A phenylalanine set in a histidine-rich loop is the landmark of this site on 6-carboxy-5,6,7,8-tetrahydropterin synthase. Together with a leucine and a second phenylalanine it forms an oily patch, bordered by polar and acidic residues. Our binder is a nanobody that meets this surface with all three of its binding loops, CDR1 to CDR3. Every structure and outcome here is a computer's prediction, and nothing has been measured.

The target: MICLKEFDFDAAHFLPNYNGKCEHLHGHTYKLVVKVEGTPDHEGMVLDFVRFKNLVKELVVSKLDHAFINDILPQPSAENIAVWVWQQLETPLHGPNYHLFEVEVWETKTSGIIYRGETC

The starting nanobody: EVQLQASGGGLVQAGGSLRLSCAASGSTDKIKLTAWYRQSPGKERELVAKSFRTYRKYADSVKGRFTISNDAAKNTVDLQMNSLKPEDTAVYYCNAQVLDSSSSSLRVYEVWGQGTQVTVSS

A model of the two together, with the target as the first chain:
């Protein structure tokens, strides 16, 4: 069973050593989708949505929203942002009946990265 | 508001040196990247050097000769130009890329200083 939450944040970045538009400071309204897989517990929930929201807001959204992402990541592509989000959330979103399943980072309505914790 | 004032241009003989300075004023804490550009007659404006924290990027034509540096205490970004060549003759512009996150909407914009002429005689 998949439990999910969506978040929006505004942030700016540039991609060092690339030619073209990404070389300049550029802003996006990102969409973040976080998916937790598990089975319902004694209360009939995979994960309480209020707790889920508060964890993601505290550990990820509060740090990225209105941020210059280059202060956090030296190469802040959507791919690297997704991996960073996974690293912040993997342990906090792990419990007896659930685990982190997927992170999605969308730079636009049509351009996004889906990351499921694959190792290099 | 961020404002930039460039200075230090002039006439120099080939092989000589000049130091350009760009003074920033206003909301300088919002500046995220600084750069120097140049424009020769009949050519497009081109990047000379870009700076962000320890990251530096230089045009191939100036690598090893030009150095960009920041002085946070003075709110300046300088361009040290050594081993100058006649082809370095141009109007030089400083640039800042600014992130304004004080409103509900995130705003990204560029600010340009006025140009300073560098002329390298043979």
């Amino acid at each position: 069973m998949i439990c999910l939450k969506e978040f929006d944040f505004d942030a700016a970045h540039f991609l060092p050593n690339y030619n073209g538009k990404c070389e300049h400071l550029h802003g996006h309204t990102y969409k973040l989708v976080v998916k937790v897989e598990g089975t319902p517990d004694h209360e009939g929930m995979v994960l309480d949505f209020v707790r889920f929201k508060n964890l993601v807001k505290e550990l990820v959204v509060s740090k990225l929203d209105h941020a210059f992402i280059n202060d956090i990541l030296p190469q802040p592509s959507a791919e690297n942002i997704a991996v960073w989000v996974w690293q912040q959330l993997e342990t906090p979103l792990h419990g007896p009946n659930y685990h982190l399943f997927e992170v999605e980072v969308w730079e636009t309505k049509t351009s996004g990265i889906i990351y499921r914790g694959e190792t290099c | 508001e961020v404002q930039l004032q460039a200075s230090g241009g002039g006439l120099v003989q080939a092989g000589g040196s000049l130091r350009l300075s760009c003074a920033a004023s206003g909301s300088t804490d919002k500046i995220k990247l600084t750069a120097w550009y140049r424009q020769s007659p009949g050519k497009e404006r081109e990047l000379v050097a870009k700076s962000f924290r320890t990251y530096r990027k230089y045009a191939d034509s100036v690598k090893g000769r030009f150095t960009i540096s920041n002085d946070a205490a003075k709110n300046t970004v300088d361009l040290q130009m050594n081993s100058l060549k006649p082809e370095d003759t141009a109007v030089y512009y400083c640039n800042a890329q600014v992130l304004d996150s004080s409103s509900s909407s995130l705003r990204v914009y560029e600010v340009w200083g006025q140009g300073t002429q560098v002329t390298v005689s043979s």

Numbering runs sequentially along each chain, with no antibody scheme. The patch is the target's Phe14, Leu25 and Phe68. Each round makes substitutions in the baseline, meaning the best nanobody so far, so a substituted residue is always the binder's.

How would predicted binding shift if the nanobody took on Arg53→Gln and Leu106→Val? Arg53 in CDR2 forms a salt bridge with target Asp71, while Leu106 in CDR3 lies against target Asp10, Ala11, Ala12 and His66.

It would probably not shift, and the baseline stays. Gln53 still hydrogen-bonds to Asp71. The shorter valine loses Ala12, but binder Ser105 gains a hydrogen bond to Asp10, so small losses and gains may cancel.

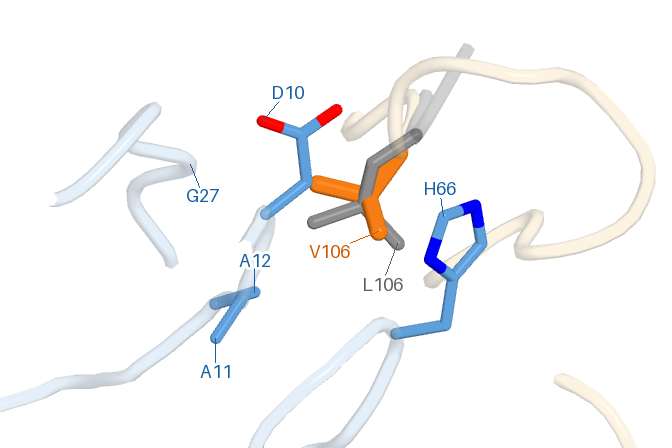
Leu106→Val beside target Asp10, Ala11, Ala12 and His66, with the old side chain gray, the new one orange and target residues blue. Dashes in these pictures mark polar contacts in a single prediction; a bond that most other predictions lack is treated as absent in the text.

Might a variant with Arg53→His, Tyr55→Ile, Lys57→Tyr and Leu106→Met be expected to bind more poorly? Alongside the two positions just tried, Tyr55 in CDR2 touches target Phe14 and Pro16 and hydrogen-bonds to Asn17, and Lys57 pairs with target Glu23.

Yes, poorer binding is expected. His53 hydrogen-bonds to target Asp71 and Met106 keeps the leucine's partners, but neither Ile55 nor Tyr57 makes lasting contact. CDR2's loosened hold on the target loop is the likeliest cost.

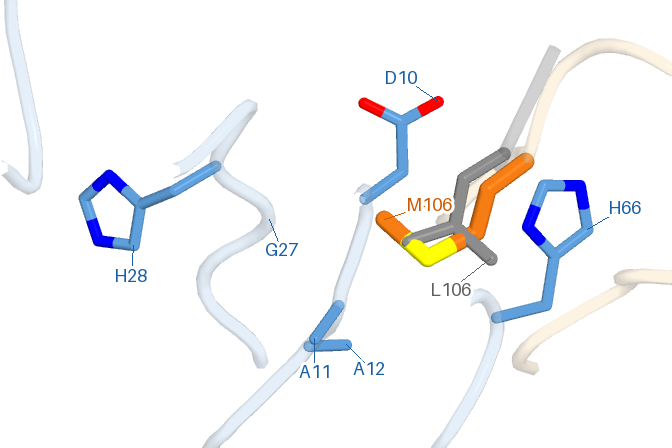
Leu106→Met near target Asp10, Ala11, Ala12 and His66.

Which direction does computed affinity move with Leu33→Phe, Tyr55→Phe, Lys57→Met and Leu99→Tyr? Leu33 in CDR1 rests on target Phe14 and Leu25, and Leu99 in CDR3 on target Ala12 and Phe68. Tyr55 and Lys57 hold the target loop.

Sharply downward, by prediction, and the variant cannot be placed reliably on the target. Two aromatic rings in place of leucines may overcrowd the patch, though the lost lysine charge could matter too.

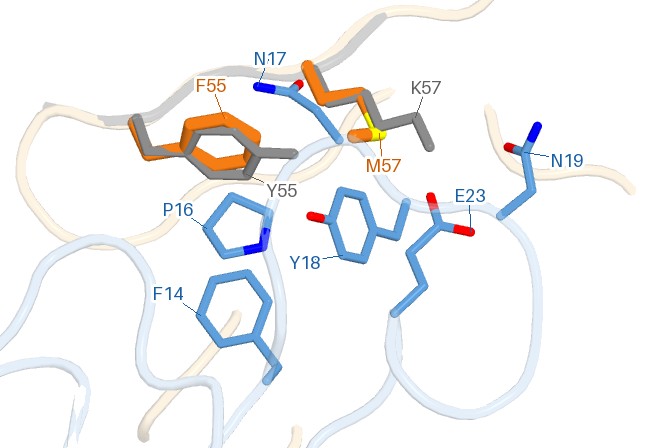
Tyr55→Phe and Lys57→Met, overlaid on the baseline pose near target Phe14, Pro16, Asn17 and Glu23.

Are Lys32→Leu, Gln97→Thr and Val108→Tyr harmful or helpful to the complex? All three original residues touch target Leu25. Lys32 also reaches target Phe68, Gln97 hydrogen-bonds to the Leu25 backbone, and Val108 meets target His26.

They are predicted to be very harmful, leaving no trustworthy structure to inspect. Reshaping so many neighbors of Leu25 at once plausibly spoils the fit around it.

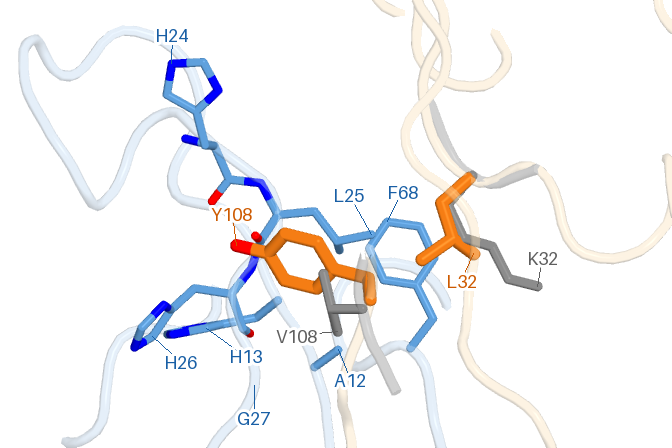
Val108→Tyr and Lys32→Leu, overlaid on the baseline pose near target Leu25, His26 and Phe68.

Do Leu33→Ile, Lys57→Asn, Leu99→Asp and Ser103→Met weaken or strengthen the modelled grip? The two leucines cover the patch, Lys57 pairs with target Glu23, and the backbone of Ser103 hydrogen-bonds to target His66.

They greatly weaken the predicted grip, and no clear binding arrangement emerges. Asp99 is a natural suspect, since burying a charge against a nonpolar surface is costly, but it is not tested alone.

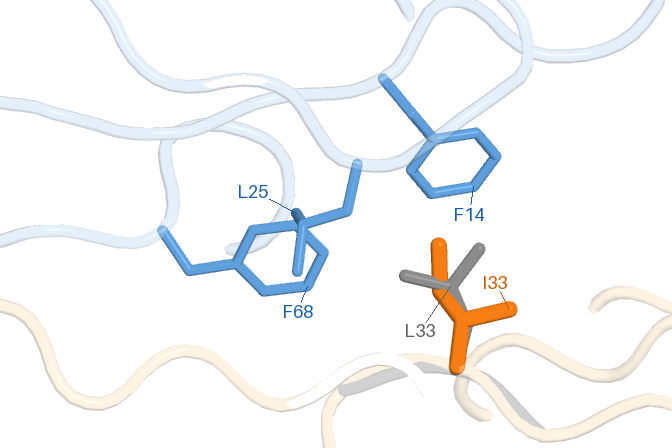
Leu33→Ile, overlaid on the baseline pose beside target Phe14, Leu25 and Phe68.

How would predicted binding respond to Phe52→Glu, Lys57→His, Gln97→Ser and Ser104→Leu? Phe52 in CDR2 nestles against target Phe14, Phe68 and Asn70. The other three engage target Glu23, Leu25 and His66, respectively.

It would probably stay about the same, so the starting design remains the baseline. Glu52 still touches both phenylalanines, though it sits near the like-charged target Asp71. His57 loses the salt bridge, Ser97 loses its hydrogen bond, and Leu104 keeps the backbone bond. The contacts do not explain why this costs so little.

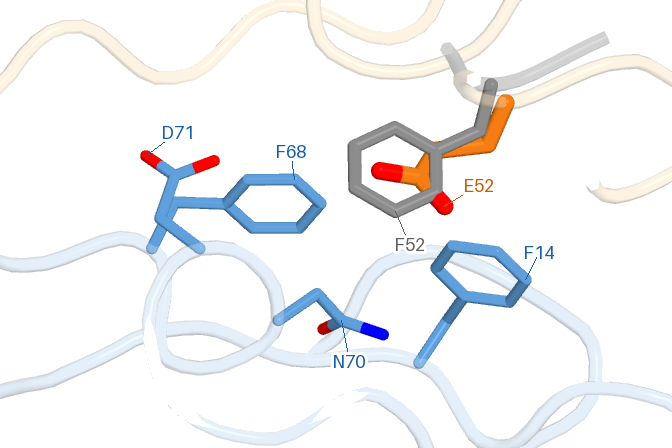
Phe52→Glu among target Phe14, Phe68, Asn70 and Asp71.

Should we expect poorer binding from Lys32→Ile, Leu33→Ser and Ser103→Glu? Between them, the two CDR1 residues touch the whole patch, while Ser103 bonds to target His66 through its backbone.

Yes, much poorer binding is expected, with no dependable placement. A small polar serine at position 33 may leave the patch poorly covered, although either companion could contribute.

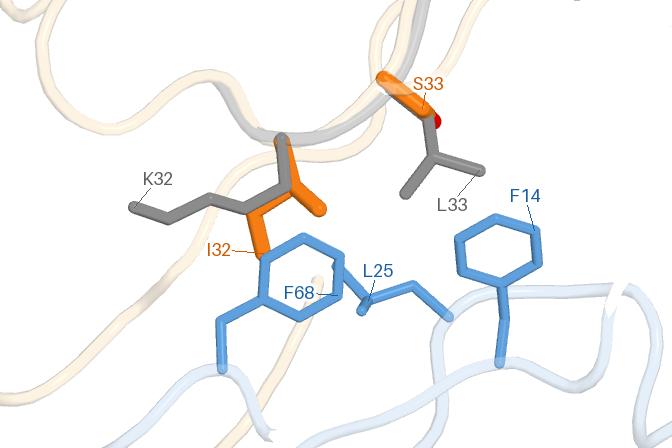
Lys32→Ile and Leu33→Ser, overlaid on the baseline pose by target Phe14, Leu25 and Phe68.

Which way does modelled affinity go with Tyr55→Asp, Ser101→Phe and Glu110→Asp? Tyr55 lies along target Phe14, Pro16 and Asn17. In CDR3, Ser101 touches target His66 and Glu110 hydrogen-bonds to target His24.

Predicted affinity goes up, and all three substitutions enter the baseline. Phe101 now spans target His66 and Ala67, while binder Phe52 gains target Pro16 and binder Arg53 gains packing and a hydrogen bond at target Asn70. These gains apparently outweigh real losses: Asp55 only grazes Pro16, Asp110 has no stable partner, and binder Ser103 and Leu106 let go of His66.

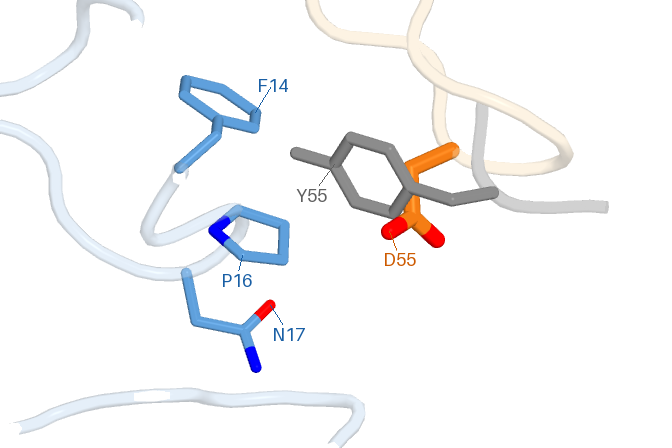
Tyr55→Asp beside target Phe14, Pro16 and Asn17.

Do Leu33→Val and Phe101→Leu hurt or help the complex? Leu33 sits on target Phe14 and Leu25, and Phe101 on target His66 and Ala67.

They are predicted to help, and both are carried forward. Val33 touches only Phe14, which binder Lys50 now reaches too. Leu101 gives up Ala67 but adds a backbone hydrogen bond to His66, and binder Ser103 recovers its own. Smaller side chains that remain hydrophobic may let the loops settle more comfortably.

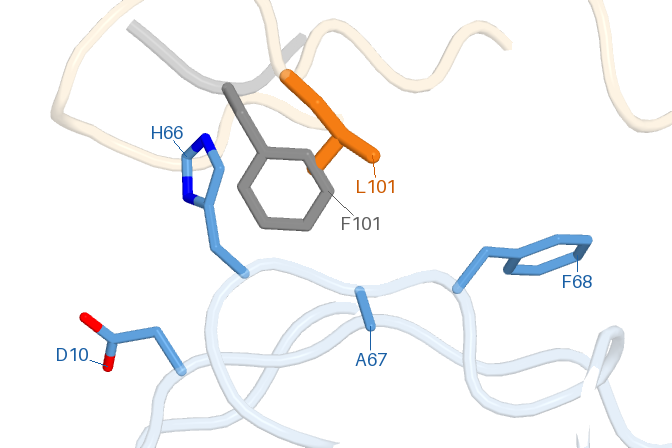
Phe101→Leu near target His66, Ala67 and Phe68.

Would Gln97→Gly, Leu101→Ser, Val108→Ile and Asp110→Glu loosen or tighten the predicted hold? In this baseline, Gln97 engages target His24 and Leu25, Leu101 holds His66, Val108 touches Leu25, and Asp110 now hydrogen-bonds to His24.

The modelled hold loosens drastically, and the nanobody's position becomes uncertain. Glycine removes the side chain at 97 and makes the backbone more flexible, which could unsettle CDR3 just as it loses the leucine at 101.

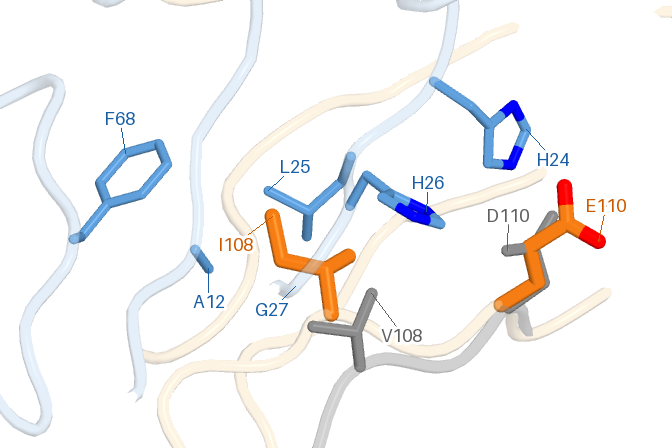
Val108→Ile and Asp110→Glu, overlaid on the baseline pose near target His24, Leu25 and His26.

How would predicted binding change with Asp55→Tyr, Gln97→Glu, Ser103→Arg and Val108→Ile? Asp55 touches only target Pro16, Gln97 and Val108 flank target Leu25, and Ser103 makes its backbone bond to target His66.

It would probably strengthen, and this variant becomes the baseline. The restored Tyr55 lies against target Phe14, Pro16, Tyr18 and Glu23, hydrogen-bonding to Glu23 and the Asn17 backbone. Glu97 keeps the glutamine's contacts and adds a hydrogen bond to target His24, as binder Asp110 loses its own. Ile108 reaches target His26 as well as Leu25, and Arg103 keeps the backbone bond. Fuller coverage of the target loop is a plausible reason, though no single substitution can claim it.

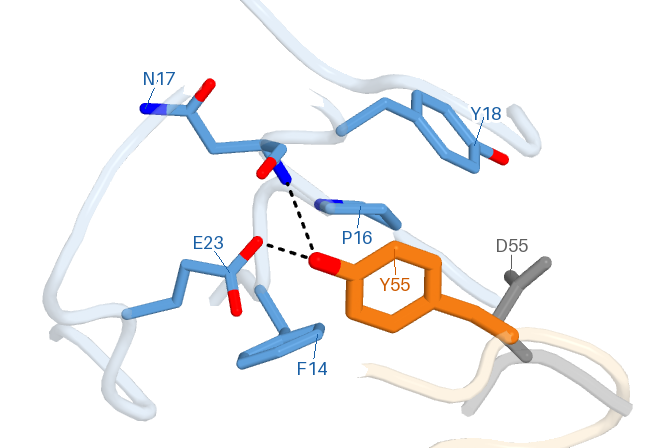
Asp55→Tyr among target Phe14, Pro16, Asn17, Tyr18 and Glu23.

Might Phe52→Asn, Leu99→Phe and Leu101→Tyr be expected to make a poorer binder? Phe52 and Leu99 both lean on target Phe68, and Leu101 now covers target His66 and Ala67.

Yes, a far poorer one is predicted, without a reliable structure. Shrinking position 52 while enlarging two CDR3 leucines may open a gap in one place and cause crowding in another.

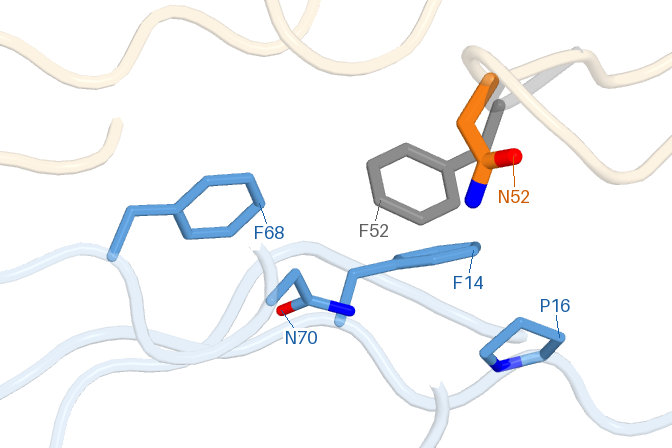
Phe52→Asn, overlaid on the baseline pose near target Phe14, Phe68 and Asn70.

Where does predicted affinity head with Phe52→Leu, Glu97→Leu, Ser104→Arg and Leu106→Phe? Phe52 covers the target's phenylalanine pair, and Glu97 bonds to target His24 and Leu25. Ser104 just brushes target His66, while Leu106 meets it along with Asp10 and Ala11.

Computed affinity falls steeply, and the new contacts are too uncertain to read. Leucine cannot make the side-chain hydrogen bonds of Glu97, which is one possible cause among several.

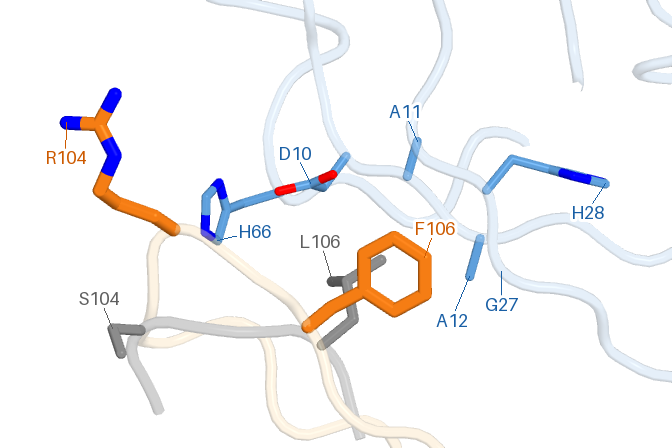
Leu106→Phe and Ser104→Arg near target Asp10, Ala11, Ala12 and His66.

Is the pairing of Phe52→Asn and Ser105→Asn harmful or helpful? Phe52 contacts target Phe14, Phe68 and Asn70, whereas Ser105 only skims target His66.

It is strongly harmful in the prediction. Asn52 keeps only Phe14, and Asn105 finds no lasting partner. Binder Lys50 and Arg53 also lose their hydrogen bonds to the backbones of target Glu23 and Asn70. Position 52 is the likelier cause. Glutamate there reached both phenylalanines in an earlier, neutral variant, so asparagine's shorter reach may matter more than its polarity.

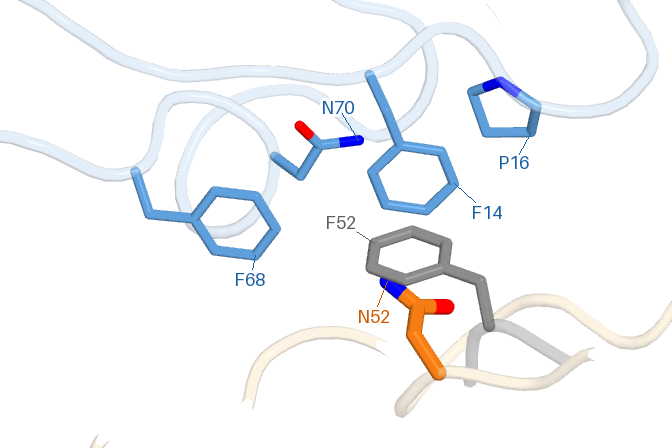
Phe52→Asn beside target Phe14, Pro16, Phe68 and Asn70.

Do Tyr55→Gly and Leu99→Trp weaken or strengthen the modelled grip? Tyr55 spreads across the target loop, and Leu99 fits against target Ala12 and Phe68.

The expected grip is far weaker, with no convincing docked arrangement. Losing the tyrosine may hurt, but an improved design once carried aspartate there. That points tentatively to tryptophan being too bulky for the leucine's space.

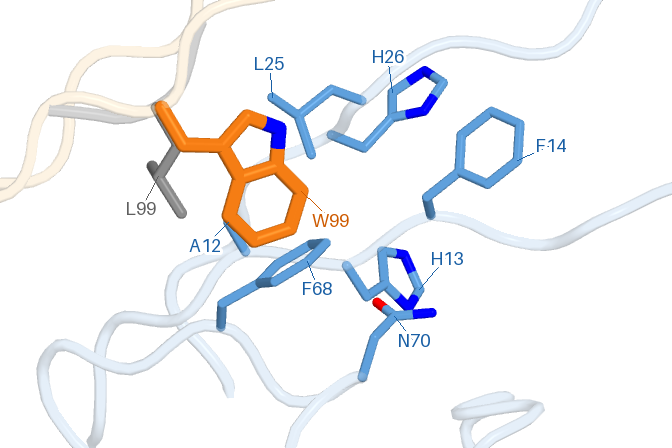
Leu99→Trp, overlaid on the baseline pose among target Ala12, Phe14, Leu25 and Phe68.

How would predicted binding shift with Leu101→Ser, Ile108→Val and Asp110→Glu, each a return to the starting residue? Leu101 holds target His66 and Ala67, Ile108 touches target Leu25 and His26, and Asp110 has no regular partner.

It would likely weaken, so the baseline stands. Ser101 loses Ala67 and the backbone bond to His66, Val108 loses His26, and Glu110 scarcely reaches target His24. Binder Tyr55 and Lys57 shed some loop contacts as well. The larger hydrophobic side chains at 101 and 108 seem, as a pair, to fill the interface better.

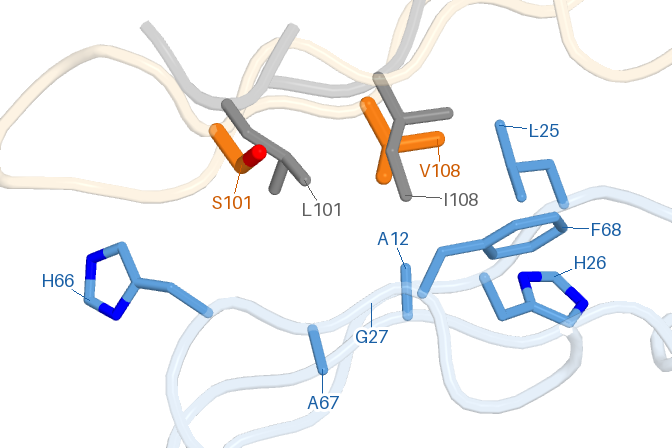
Ile108→Val and Leu101→Ser near target Leu25, His26, His66 and Ala67.

The best design overall comes from round eleven and is predicted to bind far better than the start, with a confidently modelled interface. Its net substitutions are Leu33→Val, Gln97→Glu, Ser101→Leu, Ser103→Arg, Val108→Ile and Glu110→Asp.

Its sequence: EVQLQASGGGLVQAGGSLRLSCAASGSTDKIKVTAWYRQSPGKERELVAKSFRTYRKYADSVKGRFTISNDAAKNTVDLQMNSLKPEDTAVYYCNAEVLDLSRSSLRIYDVWGQGTQVTVSS

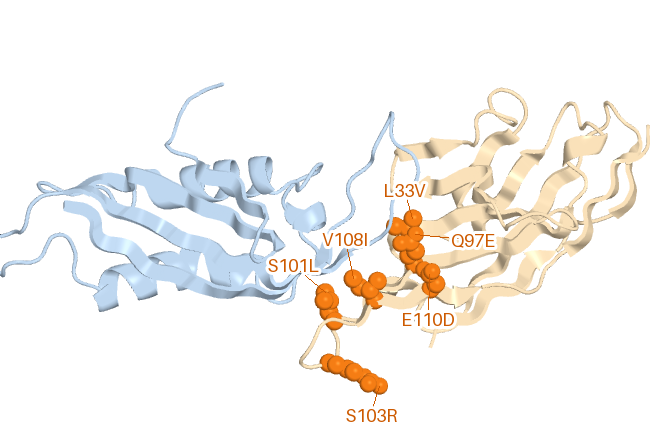
The final complex, with the target pale blue, the binder pale orange and side chains that differ from the start as orange spheres.

So what does this target want? The predictions favor a snug cover over its Phe14, Leu25 and Phe68, built from binder Phe52 and moderately sized aliphatic side chains at 33, 99 and 108. Leucine at 101 suits target His66 and Ala67, while Leu106 rests on the neighboring strand. Position 103 bonds through its backbone, which serine and arginine both allow.

Around that core, the favored design uses Glu97 to hydrogen-bond with target His24 and Leu25, Tyr55 to span the loop, and Arg53 and Lys57 to pair with target Asp71 and Glu23. Those salt bridges look negotiable, since each disappears in a roughly neutral variant.

The predictions argue against aromatic or acidic residues at 99, serine or phenylalanine at 33, asparagine at 52, and glycine, threonine or leucine at 97. Both variants that replace Lys32 also fare badly. Every one of these substitutions arrives with others, so they are cautions to test individually, with the clearest case being the one against Asn52.